Designing a minibinder against a DUF222 domain-containing protein

The target was a DUF222 domain-containing protein: MDYQTVDTQVRALSDSLRGADQATIAAEVERLKNLAALIPDDLWRARALARADRLPELITGPPPGTSEQFERAVQLQGQAASAQGSTQERIAVAESAIRAIAALADQAPAREAGTILRMNSSLARLIEELWLEDRAGLKCPVKRARSFTRHHRSTNGWRA

The starting design was a 63-residue minibinder: MKSYEDSPEGKEAVKAFEKILKIVVKFMKELGQPEELILETIEILAEEYNVSLEKAEKIYKKL

Computed backbone of the complex, before any changes:
């Protein structure tokens, strides 16, 4: 038994049990907790037990992608991804967005938190890329000419 | 070494996972966020990078 098996069932049941009576929901929670108890690792067992206990909250929550927190997080992610300025200014904007998005995930309905937190992975990748550019000494904004255009002539007709 | 994590691709994925996790977890800890949200972030990143939760846990415990 692993965490992913329990988590996958919790996610599937959060959709399929919408509108089910409380006795049915309680029975599924107990079944999931019995599965979670079979996880050998203490950390992931404890988390799987907690996920099973949150199933009733997940069932009644709004659909993912509908909260004010989600919409705000999307705006912050987009603003940070398209920010202009020096490498250091862009890093600062992305770092500020990560903090704000993490705070939004804490405020959001439980069903939305993971969806919101996923946006921070892309911003963290952006920060890491910007750090690499800064360390490589690529600090000439005028010389930002980089390969770009993936060679839309990569075919070259030479696409072939 | 037959697991994905022992392959060159898997080792590179683990390195990338660790870099990204350090960035995100640093800010979540600065905000005093509950460990439940930090664990959810670890789960999300581990899935994105195809890193086992066992490996992800070991990396997180060193942060």
């Amino acid at each position: 038994m692993d965490y992913q098996t329990v988590d996958t069932q919790v996610r599937a049941l959060s959709d399929s049990l919408r509108g089910a009576d409380q006795a049915t929901i309680a029975a599924e929670v107990e079944r999931l907790k019995n599965l979670a108890a079979l996880i050998p690792d203490d950390l992931w067992r404890a988390r799987a037990l907690a996920r099973a206990d949150r199933l009733p909250e997940l069932i009644t929550g709004p659909p993912p992608g509908t909260s004010e927190q989600f919409e705000r997080a999307v705006q912050l992610q987009g603003q940070a991804a398209s920010a202009q300025g020096s490498t250091q200014e862009r890093i600062a904007v992305a770092e500020s967005a990560i903090r704000a998005i993490a705070a939004l995930a804490d405020q959001a309905p439980a069903r939305e938190a993971g969806t919101i937190l996923r946006m921070n992975s892309s911003l963290a990748r952006l920060i890491e890329e910007l750090w690499l550019e800064d360390r490589a000494g690529l600090k000439c904004p005028v010389k930002r000419a980089r390969s770009f255009t993936r060679h839309h002539r990569s075919t070259n007709g030479w696409r072939a | 070494m037959k697991s994905y994590e022992d392959s060159p691709e898997g080792k590179e994925a683990v390195k990338a996972f660790e870099k990204i996790l350090k960035i995100v977890v640093k800010f979540m800890k600065e905000l005093g966020q509950p460990e439940e949200l930090i664990l959810e972030t670890i789960e999300i990143l581990a899935e994105e990078y195809n890193v086992s939760l066992e490996k992800a846990e070991k990396i997180y415990k060193k942060l």

All structures and binding effects described here came from computation, not from measurement.

The first design mutated the binder with I20→A, M28→P, E30→D and Q33→I, and it scored below the start. Alanine gave up I20's packing against target A124 and R125, and the shorter D30 lost the salt bridge to target R99. Proline may also have strained the first helix, though no single mutation could be blamed.

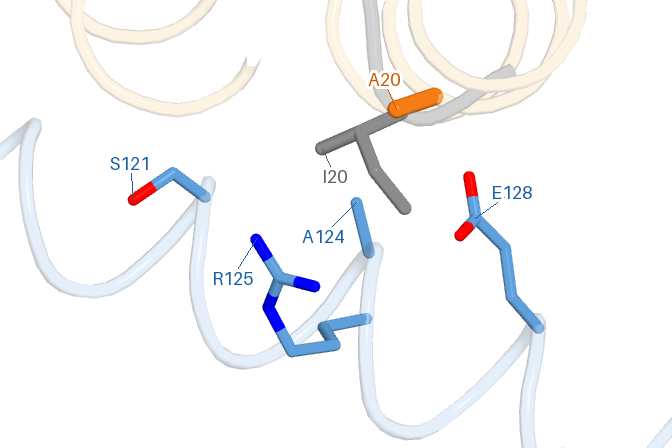
Binder I20→A near target S121, A124, R125 and E128, with the old side chain gray, the new one orange and target residues blue. Each close-up shows one of several predicted models, with close polar atoms joined by dashes; the text goes by what most predictions agree on, which may be fewer bonds.

Next came F27→H, L37→M, I42→V and E43→Y, which together fell far behind in the prediction. The binder could not be placed reliably, so its new contacts were unknown. Previously, F27 had rested against target E95, I98 and R99, while E43 had bonded to target Y3 and R47. A more polar ring and a missing charge may have disturbed those patches.

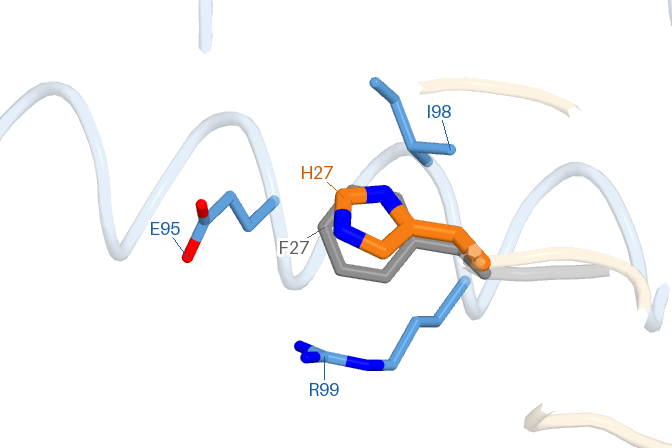
F27→H, overlaid on the earlier pose, near target E95, I98 and R99.

Pairing I20→Q with L31→D gave a design that scored above the start. Glutamine kept the packing against target A124 and R125 and added hydrogen bonds to target E128 and the backbone of R125. Aspartate stayed against target R99, as leucine had, but also formed a salt bridge. Both plausibly helped by giving polar target groups a partner, and this design became the incumbent, the base for further mutations.

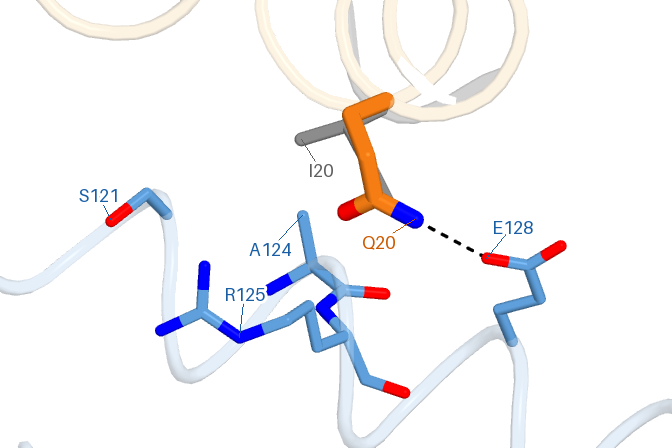
I20→Q near target S121, A124, R125 and E128.

With E36→D and E57→F, the next design came out far behind the incumbent. D36 formed salt bridges with target R47 and R54, and F57 traded an awkward approach to negatively charged target D41 for packing against target W44. Those changes looked reasonable and did not explain the drop, although elsewhere binder D31 lost its salt bridge and binder E40 lost some packing.

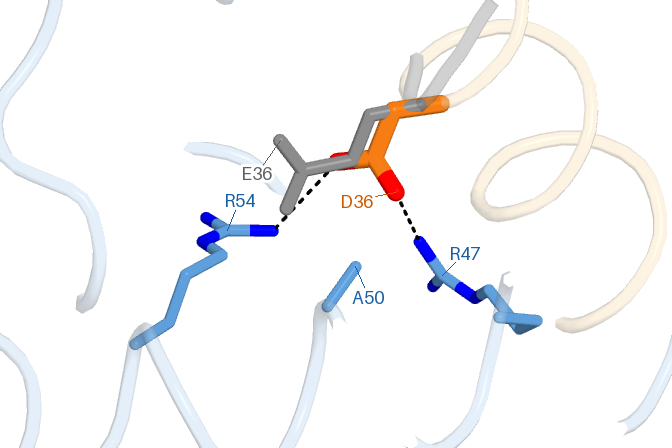
E36→D near target R47, A50 and R54.

D31→P and L37→F also scored far below the incumbent, with no dependable model of the complex. Proline removed the charge that had paired with target R99, and it tends to disrupt helices. Phenylalanine added bulk where leucine had met target D106 and L117. Either could have been responsible.

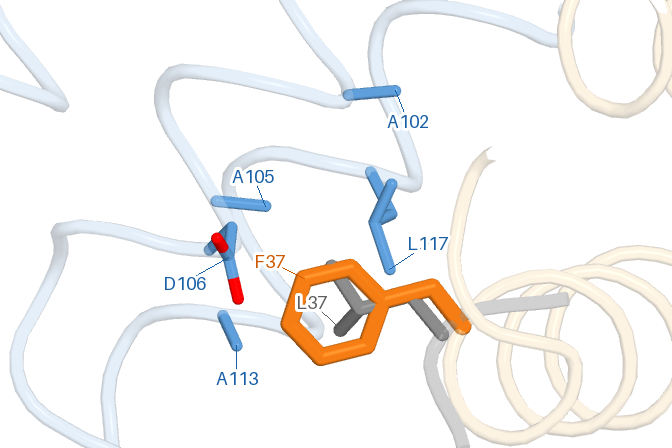
L37→F near target A102, A105, D106, A113 and L117.

A design carrying Q33→V, E43→K, L53→S and Y60→I landed far behind. K43 found target D7, but it sat near positively charged target R11 and gave up the bonds to target Y3 and R47. Serine hydrogen-bonded to target Q4 while losing leucine's packing against target Y3 and W44, and V33 only grazed target A102. New packing between binder I60 and target W44 apparently did not compensate.

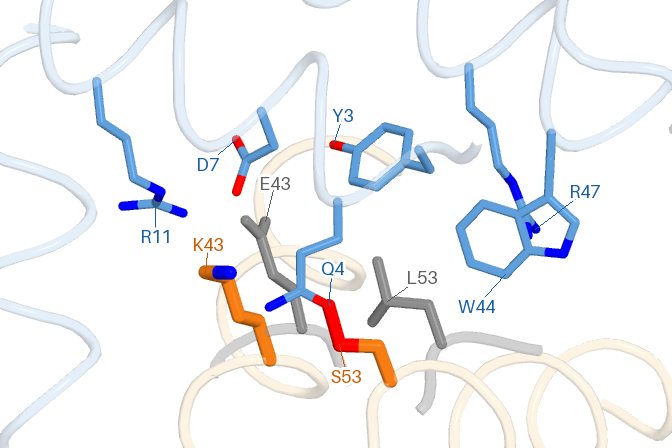
E43→K and L53→S near target Y3, Q4, D7, R11, W44 and R47.

The combination of A16→K, F27→L, E36→D and E57→F came out ahead in the prediction and became the incumbent. D36 again paired with target R47 and R54, F57 met target W44, and binder K61 gained a salt bridge to target D41. Since the mutations at 36 and 57 had fared badly by themselves, the difference lay with K16, L27 or both. K16 made no lasting target contact, whereas L27 kept phenylalanine's partners, target E95, I98 and R99. The smaller side chain may have fitted better there, and this time the nearby salt bridge from binder D31 survived.

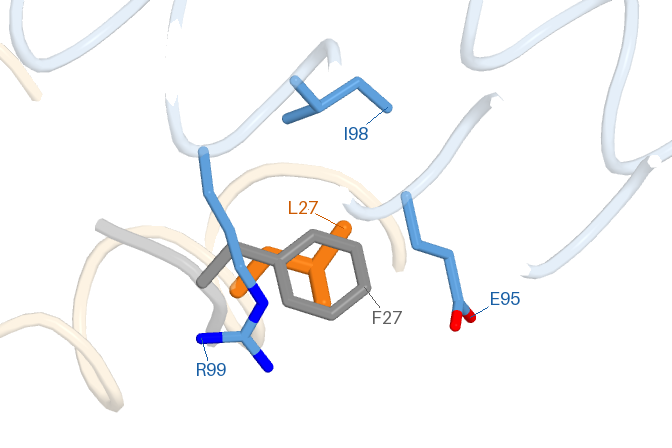
F27→L near target E95, I98 and R99.

L37→K and E47→R, both in the second helix, scored below the new incumbent. K37 still touched target D106 but brought a positive charge close to target R54. R47 on the binder exchanged glutamate's salt bridge with target R118 for one with target D7, near target R11. Repulsion from these arginines was a likely cost, and binder D31 and D36 lost their links to target R99 and R54, respectively.

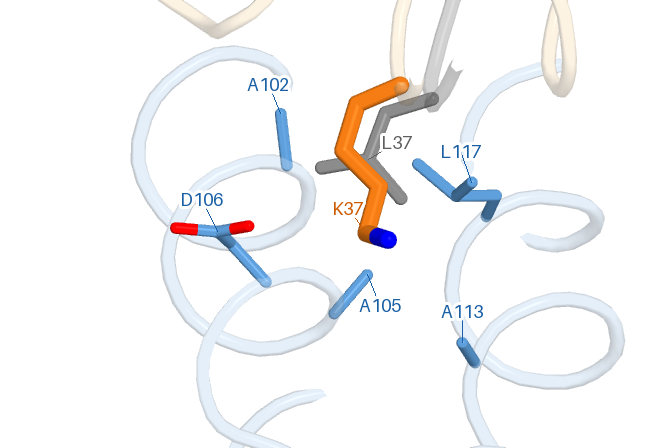
L37→K near target A102, A105, D106, A113 and L117.

The design with D36→K and L53→F came out behind as well. Reversing the charge at 36 removed the salt bridges to target R47 and R54. F53 packed against target Y3 and Q4 where leucine had made only light contact with the target, but that seemed too little to offset the lost charge pairing.

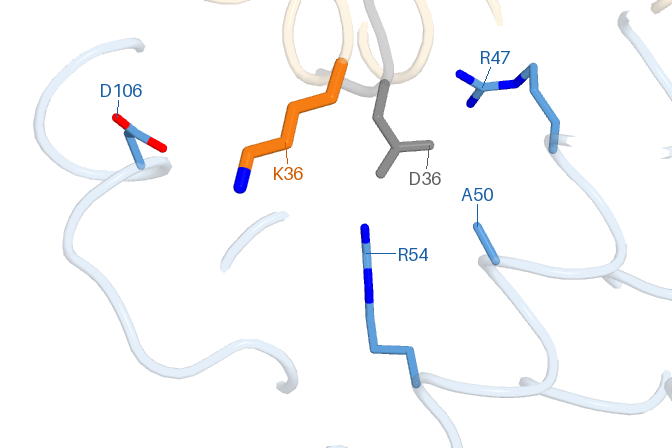
D36→K near target R47, A50, R54 and D106.

Together, L27→Y, D31→L, Q33→N and D36→E scored far below the incumbent. Y27 added a hydrogen bond to target E95, and N33, in the loop, made one to the backbone of target A102. However, L31 could not form the salt bridge to target R99, and E36 no longer made those to target R47 and R54. The new hydrogen bonds appeared to be a poor exchange.

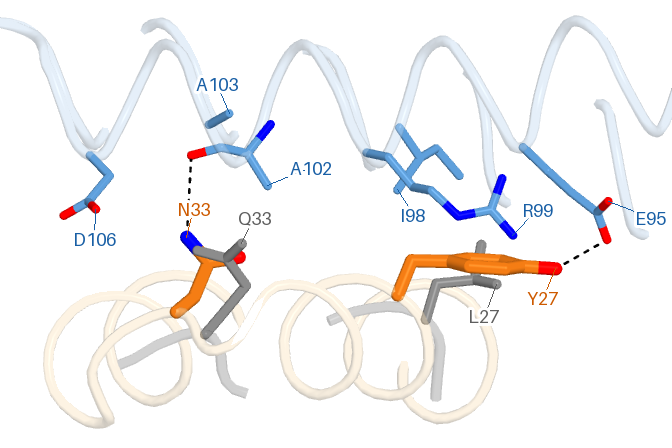
L27→Y and Q33→N near target E95, I98, R99, A102, A103 and D106.

The prediction put E40→R, E48→D, L53→P and E54→N far behind. E40 had paired with target R54 and hydrogen-bonded to the backbone of target G114. Arginine reached target D7 instead, but was surrounded by target R11, R47 and R51, which probably repelled it. D48 kept the hydrogen bond to target S121 while switching from target R125 to R118. P53 packed against target W44 but may have unsettled the third helix.

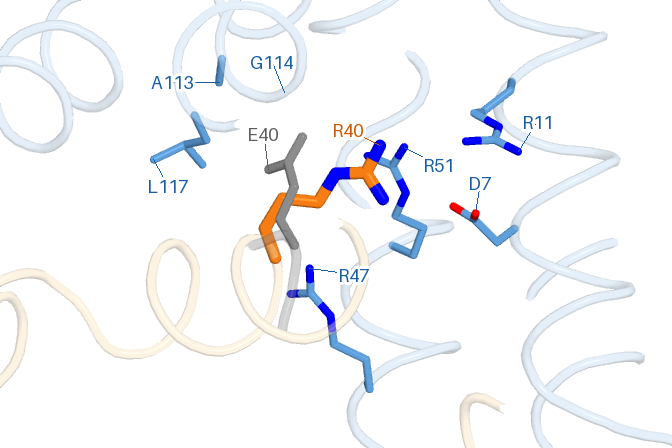
E40→R near target D7, R11, R47, R51, A113, G114 and L117.

E30→T with L37→F likewise scored far below the incumbent. Threonine lost the salt bridge to target R99. Phenylalanine extended leucine's packing from target A105 and D106 to A113 and L117, while binder I44 lost touch with target G114. Both designs containing F37 had done badly, hinting that the ring was too bulky, but each had also removed an acidic partner of target R99.

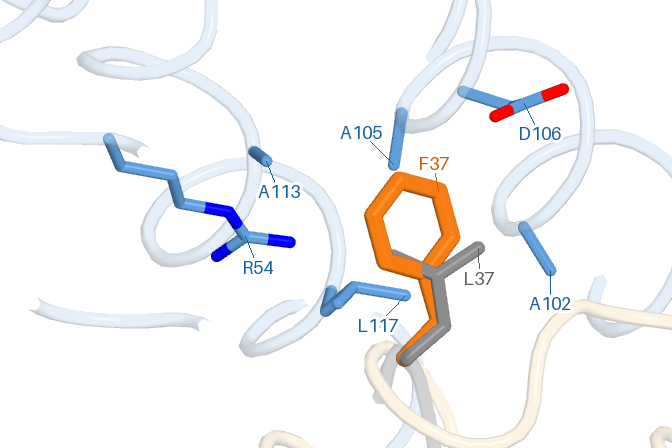
L37→F near target R54, A102, A105, D106, A113 and L117.

A design with D31→E, E47→D, F57→I and K61→W came out about level and was not carried forward. E31 preserved the salt bridge to target R99, and I57 packed against target L43 and W44, suggesting some freedom at both positions. D47 and W61 lost the salt bridges to target R118 and D41, perhaps balanced by gains such as binder E40 pairing with target R51.

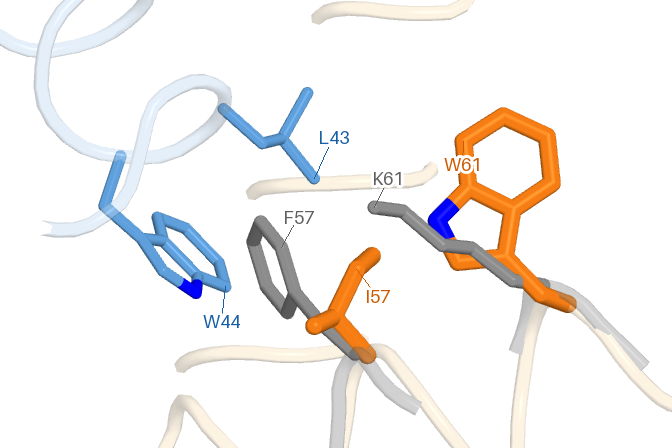
F57→I and K61→W near target L43 and W44, with the old binder overlaid on the new pose.

K16→R and E48→M left the next design far behind, and its binding position was uncertain. K16 had made no stable target contact, whereas E48 had hydrogen-bonded to target S121 and formed a salt bridge with target R125. Losing that glutamate was therefore the likelier cause.

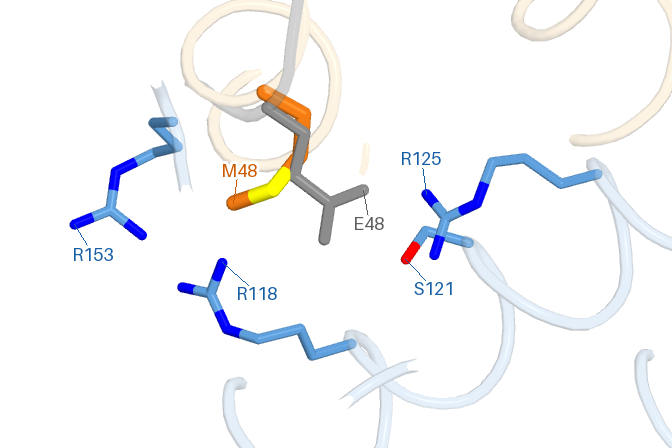
E48→M, overlaid on the earlier pose, near target R118, S121, R125 and R153.

Combining E43→K with E48→L also scored far below the incumbent. K43 lost glutamate's bonds to target Y3 and R47, and L48 merely brushed target S121, with no link to target R125. The binder shifted, and its D36 lost the salt bridges to target R47 and R54, suggesting that the replaced glutamates had helped hold the second helix in place.

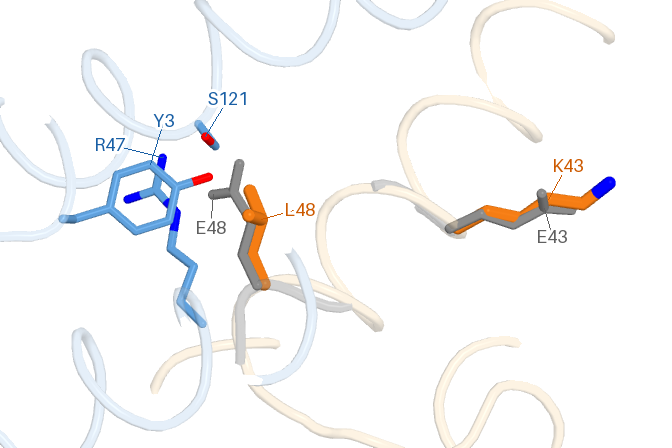
E48→L and E43→K near target Y3, R47 and S121, with the old binder overlaid on the new pose.

With I42→L and E54→K, the design came out ahead and became the incumbent. Neither side chain at 42 held a target contact in this comparison, and position 54 only skimmed target W44 before and after. The contacts did not explain the gain.

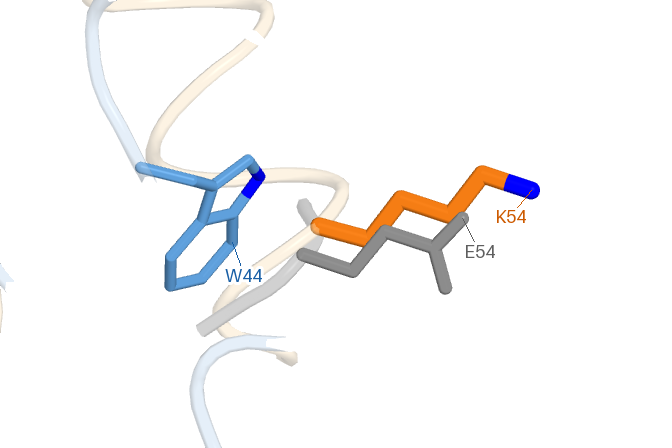
E54→K near target W44.

That design was the best overall, scoring far above the start with a confidently predicted interface. It carried A16→K, I20→Q, F27→L, L31→D, E36→D, I42→L, E54→K and E57→F.

Its sequence was: MKSYEDSPEGKEAVKKFEKQLKIVVKLMKEDGQPEDLILETLEILAEEYNVSLKKAFKIYKKL

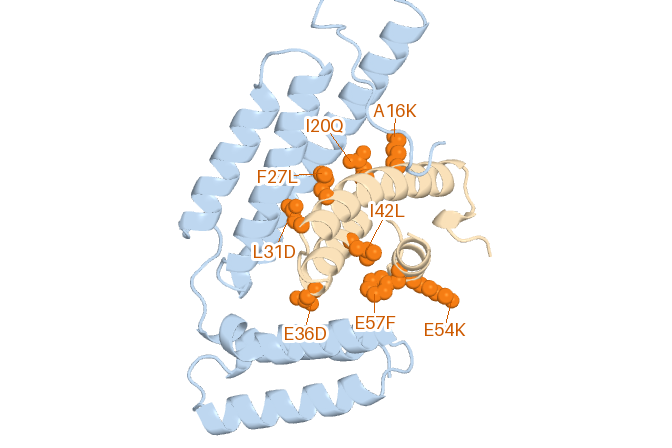
The final complex, with the target pale blue, the binder pale orange and side chains that differ from the start as orange spheres.

Overall, the predictions favored an acidic binder face against this arginine-rich site. On the second helix, D36 paired with target R47 and R54, E40 with the backbone of target G114, E43 with target Y3 and R47, E47 with target R118, and E48 with target S121 and R125. On the first helix, the favored designs had acids at 30 and 31 for target R99, a hydrogen-bonding glutamine at 20 for target R125 and E128, and leucine at 27 against target I98. Binder L37 and I44 supplied packing between the charged patches, and hydrophobic side chains at 53 and 57 covered target Y3, L43 and W44.

The predictions went against designs with positive charges at binder positions 36, 37, 40, 43 or 47, nonpolar residues at 48, phenylalanine at 37, or new prolines in the helices. Because mutations always came in groups, these were patterns rather than isolated effects, but extra packing or hydrogen bonds seldom made up for lost salt bridges to the target's arginines.